# Designing a nanobody against a Bacteroidaceae peptidase domain protein

The target is the peptidase S24/S26A/S26B/S26C domain-containing protein from Bacteroidaceae.

Target sequence, possibly a single domain: MLRIFSLHLWPEVSQHERMNKKIIPNEILFSEIRKIIASGKEAVFRVKGRSMLPFLKGDCDCVRLGPPTDIQVGDILLFESTPGHFILHRLVAIEGEIFVFMGDGNCYGREKCQRSHIIGKVNAVIRENGKEVDCNSASERWKARIWRWLLPVRRYLLAIRRRLYE

Starting nanobody, numbered sequentially rather than by an antibody scheme: QVQLVESGGGLVQPGGSLRLSCAASGFTISNSYMGWYRQAPGKQRELVARFNGDGGTYYADSVKGRFTISGDNAKNTVYLQMNSLKPEDTAVYYCNALTYSPRFPGILESYWGQGTQVTVSS

Predicted complex (target, then binder):
């Protein structure tokens, strides 16, 4: 009989909960993620925040992050926007050598970085029930494209979702 | 270091059964999230079955009721019992483990086996 620890699928530890107390610096945490990815492996971790709604539910979903190969518009990437600042957002444009990002849950603002600052690419989302959503599937890529086309009305769509969500 | 070795694949007729094994070393399966994936030629790798963090299991709709994931902690081995096999089950089957990162328990490292071929045909 297989015993599985009641280890949550998102093995987040309390180091993030103490906003006004000492916590592990993001640079150290994402330095380890960078090492895992550089070795050709995938890293799985729980996402935080609301900036990737509706596609990623912070505190609920985990991402399977792999090496940043075959990057294309519509991918969700982990990148270092400025030293020590790490963002997981959707690639919305490539302008020459500059990669342009926007959170799915944001209505304004963009982030930009060079290719060398991209750490990893999200290959899949792991829901709380264990279901895995392939981010490279045709259906998921079409959903993401439609959401980007809806940018002019996105703020209203997100507001409606917020009221229904609670 | 961490290794996953699949076995039990082969050629089987439609309606037949196979049991795949995934022997793990370098970690204990009781401290990991074990799963089975498959990849047919020209298709993306898809999740077939996985132990969830809450002690339950997830099965893809295409295999629900026909496949059963199980494990043996004493042998550090995970199994996939595949019954009522269909030609569309033909694929390379991969074992996957999500294990604790030794330095940062908030990160799981993903490990893959080499795969074992399952072919369902007359």
């Amino acid at each position: 009989m297989l015993r599985i620890f009641s280890l949550h699928l998102w093995p987040e530890v309390s180091q993030h909960e103490r906003m006004n107390k000492k916590i592990i610096p993001n640079e150290i945490l994402f330095s380890e993620i960078r090492k895992i990815i550089a070795s050709g492996k995938e890293a799985v971790f729980r996402v935080k925040g609301r900036s990737m709604l509706p596609f990623l539910k912070g505190d609920c979903d985990c991402v399977r992050l792999g090496p940043p190969t075959d990057i294309q518009v519509g991918d969700i990437l982990l990148f270092e926007s400025t030293p020590g600042h790490f963002i997981l957002h959707r690639l919305v444009a490539i302008e020459g050598e500059i990669f342009v990002f926007m959170g799915d849950g944001n209505c304004y603002g963009r982030e930009k970085c060079q290719r060398s600052h991209i750490i990893g690419k999200v290959n899949a989302v792991i829901r709380e029930n264990g279901k895995e959503v392939d981010c490279n599937s045709a259906s998921e890529r079409w959903k993401a494209r439609i959401w980007r086309w809806l940018l002019p009305v996105r703020r209203y769509l997100l507001a409606i979702r917020r009221r229904l969500y609670e | 270091q961490v290794q996953l070795v699949e076995s039990g694949g082969g050629l089987v007729q439609p309606g037949g059964s196979l049991r795949l094994s995934c022997a793990a070393s370098g970690f204990t399966i009781s401290n990991s999230y074990m799963g089975w994936y498959r990849q047919a030629p020209g298709k993306q790798r898809e999740l077939v079955a996985r132990f969830n963090g809450d002690g339950g299991t997830y099965y893809a709709d295409s295999v629900k009721g026909r496949f059963t994931i199980s494990g043996d902690n004493a042998k550090n081995t995970v199994y996939l019992q595949m019954n009522s096999l269909k030609p569309e089950d033909t694929a390379v089957y991969y074992c996957n483990a999500l294990t604790y990162s030794p330095r940062f328990p908030g990160i799981l490292e993903s490990y893959w086996g080499q795969g074992t071929q399952v072919t369902v045909s007359s």

Every structure and binding outcome described here is a computed prediction, not a measurement.

## Trial 1

What happens with serine in place of Gly56, in the binder's CDR2?

Result: The design ranks far lower, and the starting nanobody remains the running best. Gly56 has no consistent contact with the target, and the variant cannot be placed reliably, so contacts do not explain the drop.

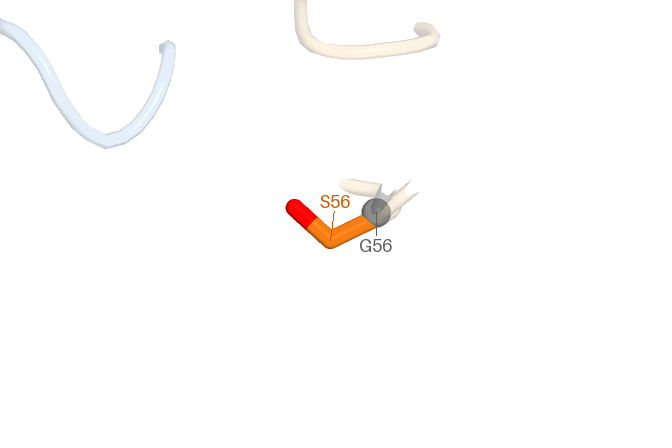
Serine in place of Gly56 is overlaid on the earlier pose, with the old residue gray and the new orange, and no target residue (blue in other close-ups) near enough to draw. Throughout, dashed lines are the polar contacts of just the one model drawn; the discussion ignores those that don't recur across predictions.

## Trial 2

How does tryptophan in place of Arg50, also in CDR2, fare?

Result: It ranks far lower and is set aside. Arg50 only grazes target Gly130 and Glu132, and the variant has no convincing binding pose. The lost charge or added bulk may be poorly tolerated in this particular design.

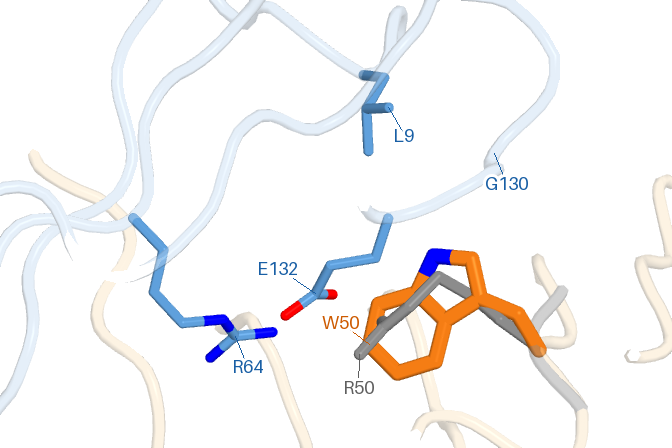
Tryptophan in place of Arg50 is overlaid on the earlier pose, beside target Leu9, Arg64, Gly130 and Glu132.

## Trial 3

What does arginine in place of Ser110 do in CDR3?

Result: Predicted binding is far weaker, so serine stays. Ser110 rests against Glu42 in a target strand, and their backbones share a hydrogen bond. No dependable pose emerges with arginine, perhaps because a long, positive side chain disturbs this close pairing.

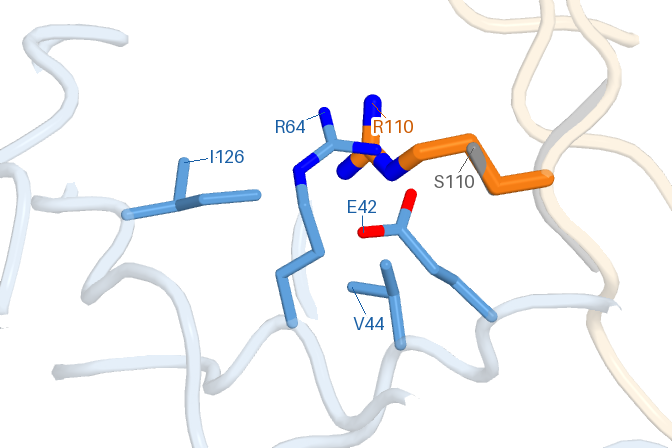
Arginine in place of Ser110 is overlaid on the earlier pose, with target Glu42, Val44, Arg64 and Ile126.

## Trial 4

What follows from tyrosine in place of Leu108, in CDR3?

Result: The design ranks higher and becomes the running best. Leu108 lies against target Val44 and hydrogen-bonds to it, backbone to backbone. Tyrosine keeps that bond but packs against target Leu9 and hydrogen-bonds to its backbone, plausibly thanks to its longer reach and hydroxyl group.

Binder Arg50 also gains packing with target Ile126, a hydrogen bond to the Gly130 backbone and a salt bridge with Glu132. Binder Tyr111 loses its hydrogen bond to target Lys41.

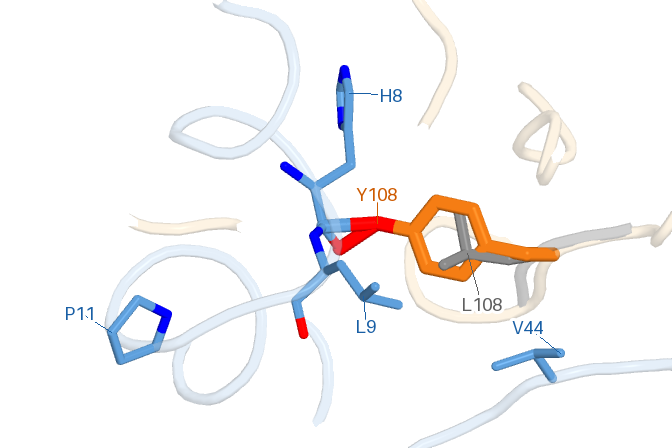
Tyrosine in place of Leu108 is shown with target His8, Leu9, Pro11 and Val44.

## Trial 5

What comes of proline in place of Ile29 and alanine in place of Tyr33 in CDR1, with serine in place of Arg50 and threonine in place of Asp54 in CDR2?

Result: This combination ranks lower and is dropped. Ala33 loses the tyrosine's packing and hydrogen bonds with target His8 and Leu9. Ser50 merely brushes target Gly130, giving up the salt bridge to Glu132. Pro29 grazes target Phe5, and position 54 stays out of steady contact. The two shortened side chains are plausible causes, but the pose moves and neither is tested alone.

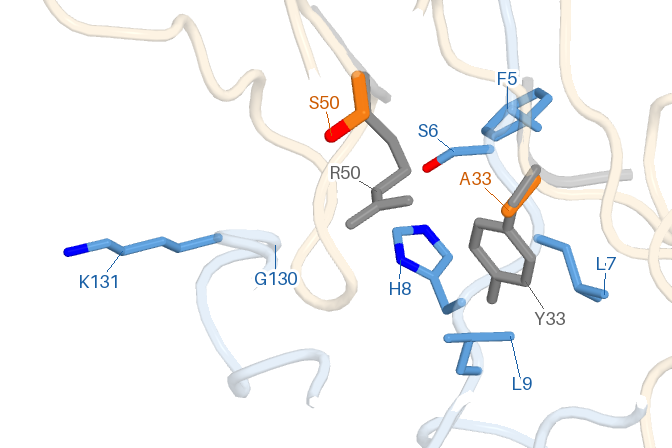
Alanine in place of Tyr33 and serine in place of Arg50 appear with target Phe5 through Leu9, Gly130 and Lys131.

## Trial 6

Does leucine in place of Phe104, in CDR3, change the ranking?

Result: It ranks about the same, and phenylalanine stays. Phe104 leans on Ile28 and Glu32 of a target helix, while leucine, in a shifted pose, meets Leu29 and Glu32. Either hydrophobic side chain seems able to cover this surface.

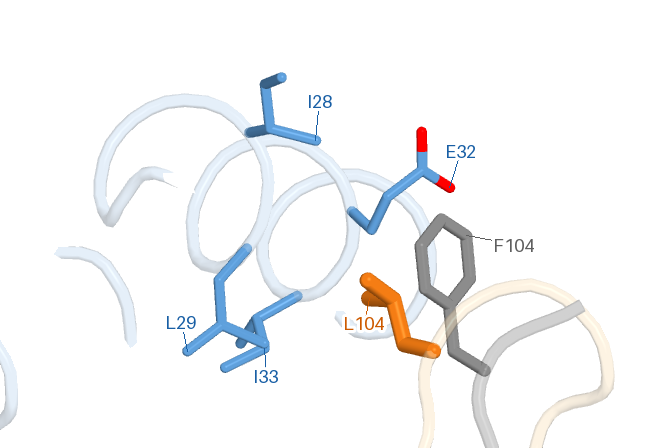
Leucine in place of Phe104 is shown with target Ile28, Leu29, Glu32 and Ile33.

## Trial 7

How does the design respond to glutamate in place of Asp54 in CDR2, plus aspartate in place of Asn96, isoleucine in place of Leu98 and phenylalanine in place of Tyr100 in CDR3?

Result: It is predicted to bind far more weakly, so none is kept. Position 96 trades a hydrogen bond with target Arg64 for a salt bridge, and position 98 adds target Trp10 to its Val44 contact. Glu54 and Phe100 scarcely reach the target. As the pose changes, binder Tyr33 loses its bond to target His8, and binder Arg50 leaves target Ile126. These mixed changes do not clearly explain so large a drop.

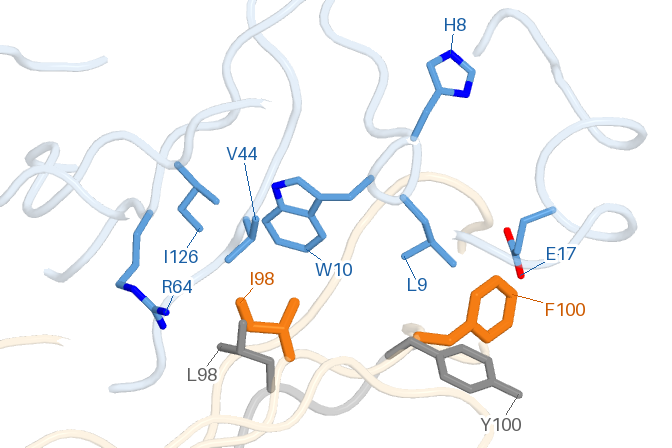
Isoleucine in place of Leu98 and phenylalanine in place of Tyr100 appear with target residues including Trp10, Glu17, Val44 and Arg64.

## Trial 8

What about tryptophan in place of Ile29 in CDR1, aspartate in place of Asn52 and isoleucine in place of Gly53 in CDR2, and alanine in place of Tyr108 in CDR3?

Result: The variant ranks far lower, leaving the running best unchanged. Ala108 keeps the backbone bond to target Val44 but loses Leu9. Asp52 gives up hydrogen bonds to target Asn129 and Gly130, Ile53 gains contacts with target Ser6 and His8, and Trp29 finds no steady partner. Binder Tyr33 also loses its bonds to target His8 and Leu9. No single substitution can be blamed.

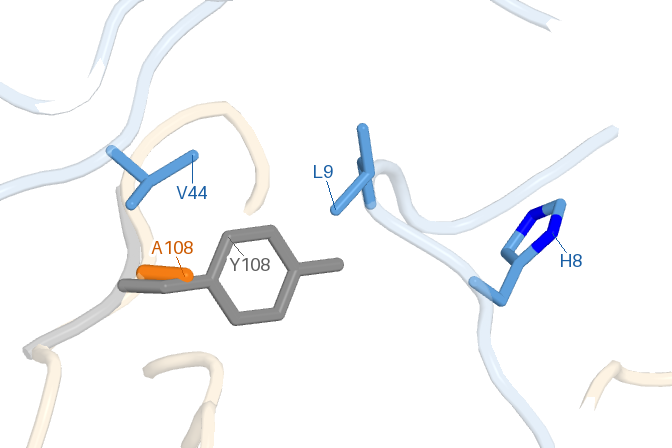
Alanine in place of Tyr108 is shown with target His8, Leu9 and Val44.

## Trial 9

Where does a design rank with tryptophan in place of Arg50 and valine in place of Phe51 in CDR2, plus glutamine in place of Ser101 and arginine in place of Tyr108 in CDR3?

Result: It is roughly level with the running best, which stays. In an altered pose, Trp50 holds target Gly130 but lacks the Glu132 salt bridge, Val51 loses target Phe5, and position 101 remains unengaged. Arg108 keeps only the backbone bond to target Val44. Tryptophan at position 50 is tolerated here, unlike in trial 2, which suggests that its effect depends on the surrounding sequence.

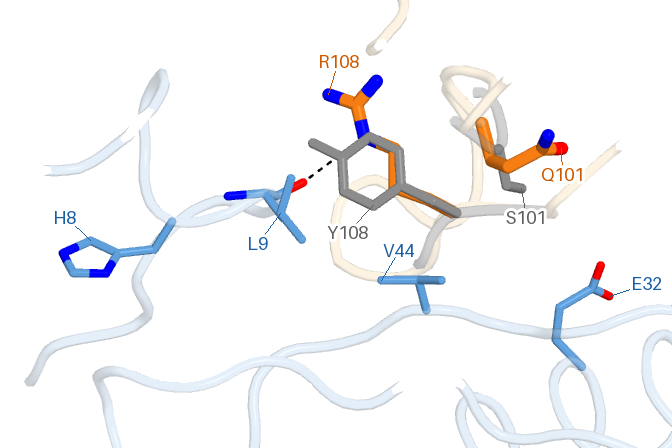
Arginine in place of Tyr108 and glutamine in place of Ser101 appear with target His8, Leu9, Glu32 and Val44.

## Trial 10

What is the effect of serine in place of Gly56 in CDR2, with tyrosine in place of Leu98, valine in place of Thr99 and tyrosine in place of Ser101 in CDR3?

Result: The design is predicted to bind more tightly, and all four substitutions carry forward. Where Leu98 touches only target Val44, Tyr98 also packs against Arg64 and Ile126 and hydrogen-bonds to Arg64 and Glu132. Unlike serine, Tyr101 reaches the target helix, covering Glu32 and Ile36 and hydrogen-bonding to Glu32. The pose shifts, giving binder Arg103 a salt bridge to target Glu32 and costing binder Tyr33 its bonds to target His8 and Leu9.

Positions 56 and 99 lack steady contacts before and after. The tyrosines are therefore the likelier contributors, since a ring with a hydroxyl suits partly hydrophobic, partly charged surfaces, but neither is isolated. Ser56, costly in trial 1, is tolerated here.

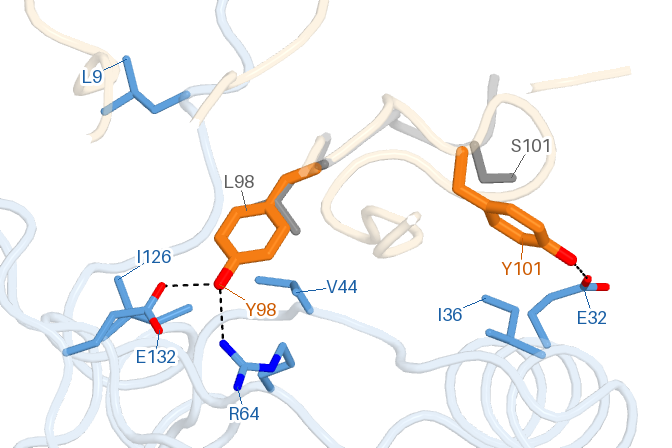
Tyrosines in place of Leu98 and Ser101 appear with target Leu9, Glu32, Ile36, Val44, Arg64, Ile126 and Glu132.

## Trial 11

What happens with valine in place of Arg50 in CDR2, and aspartate in place of Phe104, lysine in place of Ser110 and aspartate in place of Tyr111 in CDR3?

Result: The design ranks far lower and is discarded. It has no reliable pose, so only the old contacts offer clues. Arg50 pairs with target Glu132, Phe104 covers target Ile28 and Leu29, Ser110 bonds to target Glu42, and Tyr111 holds target Lys41. A charge on the hydrophobic helix patch is probably costly, and lysine at position 110 echoes trial 3, but the effects cannot be separated.

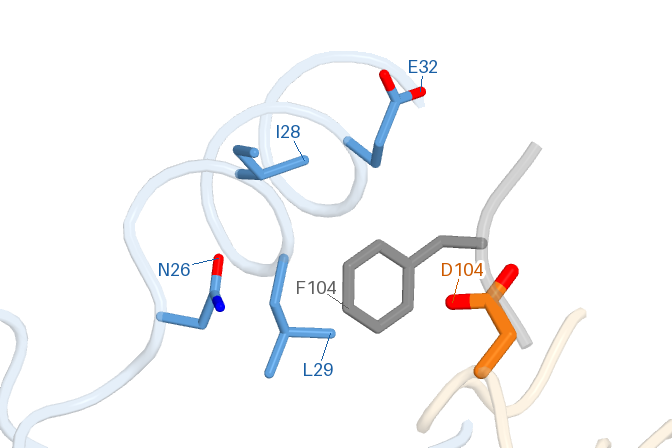
Aspartate in place of Phe104 is overlaid on the earlier pose, with target Asn26, Ile28, Leu29 and Glu32.

## Trial 12

How does lysine in place of Tyr58 in CDR2 fare alongside tyrosine in place of Arg103, tryptophan in place of Tyr108 and threonine in place of Tyr111 in CDR3?

Result: Much weaker binding is predicted, and the running best stands. Lys58 loses the packing against target Gly130 and Lys131, Tyr103 the salt bridge with target Glu32, and Thr111 the hold on target Lys41. In the shifted pose, Trp108 adds target Trp10 and Pro11 to the Val44 backbone bond, apparently without offsetting those losses.

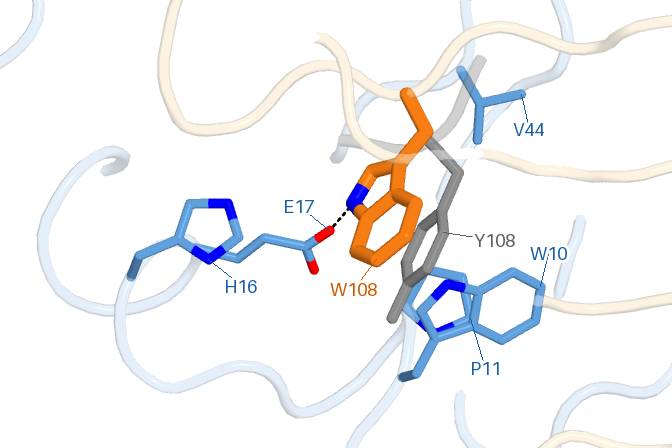
Tryptophan in place of Tyr108 appears with target Trp10, Pro11, His16, Glu17 and Val44, with the old binder overlaid on the new pose.

## Trial 13

What does leucine in place of Phe104 do in the present CDR3?

Result: The ranking is essentially unchanged, so Phe104 remains. Phenylalanine contacts target Ile28 and Leu29, while leucine settles against Ile24, Leu29 and Glu32 as the pose adjusts. Again, hydrophobic character seems to matter more than an aromatic ring.

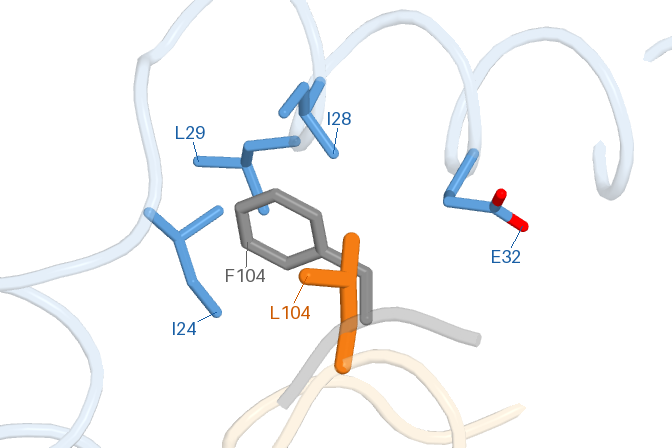
Leucine in place of Phe104 appears with target Ile24, Ile28, Leu29 and Glu32, with the old binder overlaid on the new pose.

## Trial 14

What comes of glycine in place of Asn52, in CDR2?

Result: This design ranks higher and takes over as the running best. Asn52 hydrogen-bonds to the backbone of target Asn129, whereas glycine makes no lasting contact, so contacts do not account for the gain. Glycine's flexibility might let the loop sit more comfortably.

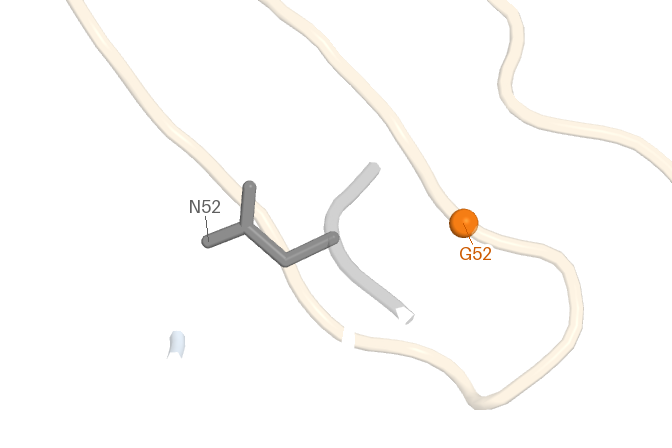
Glycine in place of Asn52 is shown with the old binder overlaid on the new pose and no target residue near enough to draw.

## Trial 15

What about tryptophan in place of Tyr33 in CDR1, alanine in place of Tyr58 in CDR2, and isoleucine in place of Phe104 and valine in place of Tyr108 in CDR3?

Result: Together they rank far lower and are not kept. The pose moves, and position 33 exchanges target Leu7 for Phe5 and Trp10. Ala58 loses target Gly130 and Lys131, while Ile104 keeps target Glu32 but loses Ile24, Ile28 and Leu29. Val108 retains the backbone bond to target Val44 and adds packing there. The lost coverage may explain the drop, though no substitution is isolated.

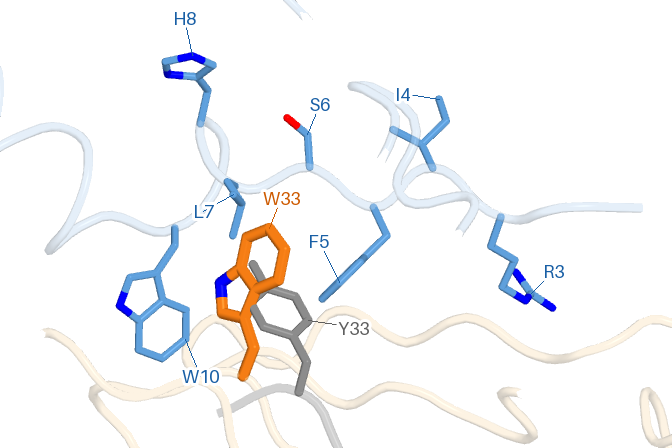
Tryptophan in place of Tyr33 is shown with target Arg3 through His8 and Trp10.

## Trial 16

How does glycine in place of Glu109, in CDR3, affect the design?

Result: It is predicted to bind more weakly, so glutamate stays. Glu109 lies against target Ile36 and forms a salt bridge with Lys41, while glycine only skims target Glu42. Binder Tyr111 also loses its hydrogen bond to target Lys41, suggesting that the glutamate helps position that lysine.

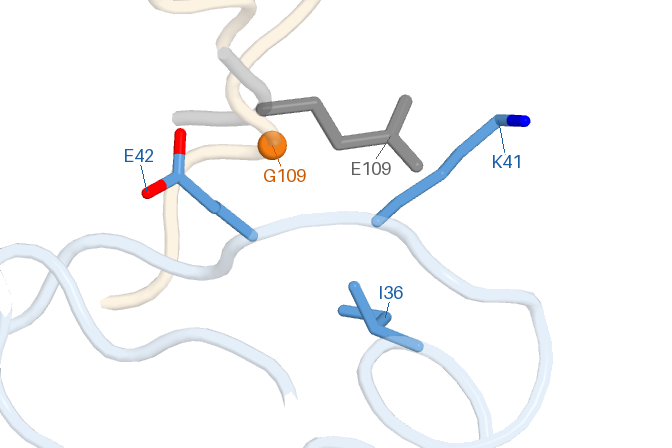
Glycine in place of Glu109 is shown with target Ile36, Lys41 and Glu42.

## Trial 17

What follows from serine in place of Tyr108, in CDR3?

Result: The variant ranks far lower, and tyrosine is retained. Tyr108 no longer has a steady contact with target Leu9, and both residues make the same backbone bond to target Val44, so their contacts leave the drop unexplained. The pose does shift, hinting that a large side chain helps support the loop.

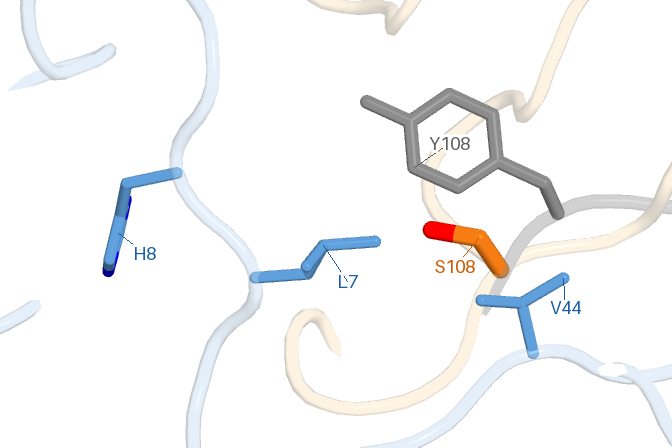
Serine in place of Tyr108 is shown with target Leu7, His8 and Val44.

## The overall best design

The design from trial 14 ranks far higher than the start and has a confidently predicted interface. It carries glycine in place of Asn52, serine in place of Gly56, valine in place of Thr99, and tyrosines in place of Leu98, Ser101 and Leu108.

Final sequence: QVQLVESGGGLVQPGGSLRLSCAASGFTISNSYMGWYRQAPGKQRELVARFGGDGSTYYADSVKGRFTISGDNAKNTVYLQMNSLKPEDTAVYYCNAYVYYPRFPGIYESYWGQGTQVTVSS

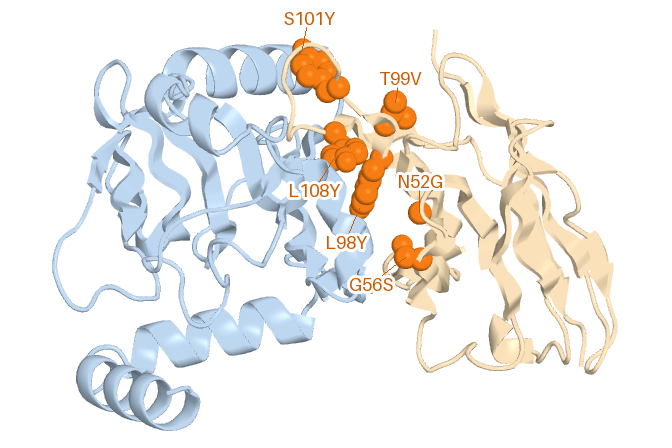
The final complex shows the target in pale blue and the binder in pale orange, with side chains that differ from the start as orange spheres.

## What this target wants from a binder

The predictions favor a CDR3 whose backbone pairs with target Val44 and Glu42 through binder positions 108 and 110. Tyrosine is preferred at 108, although arginine is tolerated in one combination, and serine suits 110. Beside them, acidic Glu109 and aromatic Tyr111 hold target Lys41.

Along the target helix, the favored binder offers a hydrophobic residue at 104, either phenylalanine or leucine, with Tyr101 and Arg103 engaging target Glu32. On the strands, binder Tyr98 spans target Val44, Arg64, Ile126 and Glu132. The binder's Arg50 and framework Tyr37 and Leu47 also meet that glutamate, while its Tyr58 covers target Gly130 and Lys131. Glycine is favored over asparagine at binder position 52 despite making no steady contact.

The predictions argue against serine at 108, glycine at 109 and arginine at 110. Less certainly, because the evidence comes from combined substitutions, they also discourage other small residues at 108, lysine at 110, aspartate at 104, and replacing the binder's tyrosines at 33, 58 and 111.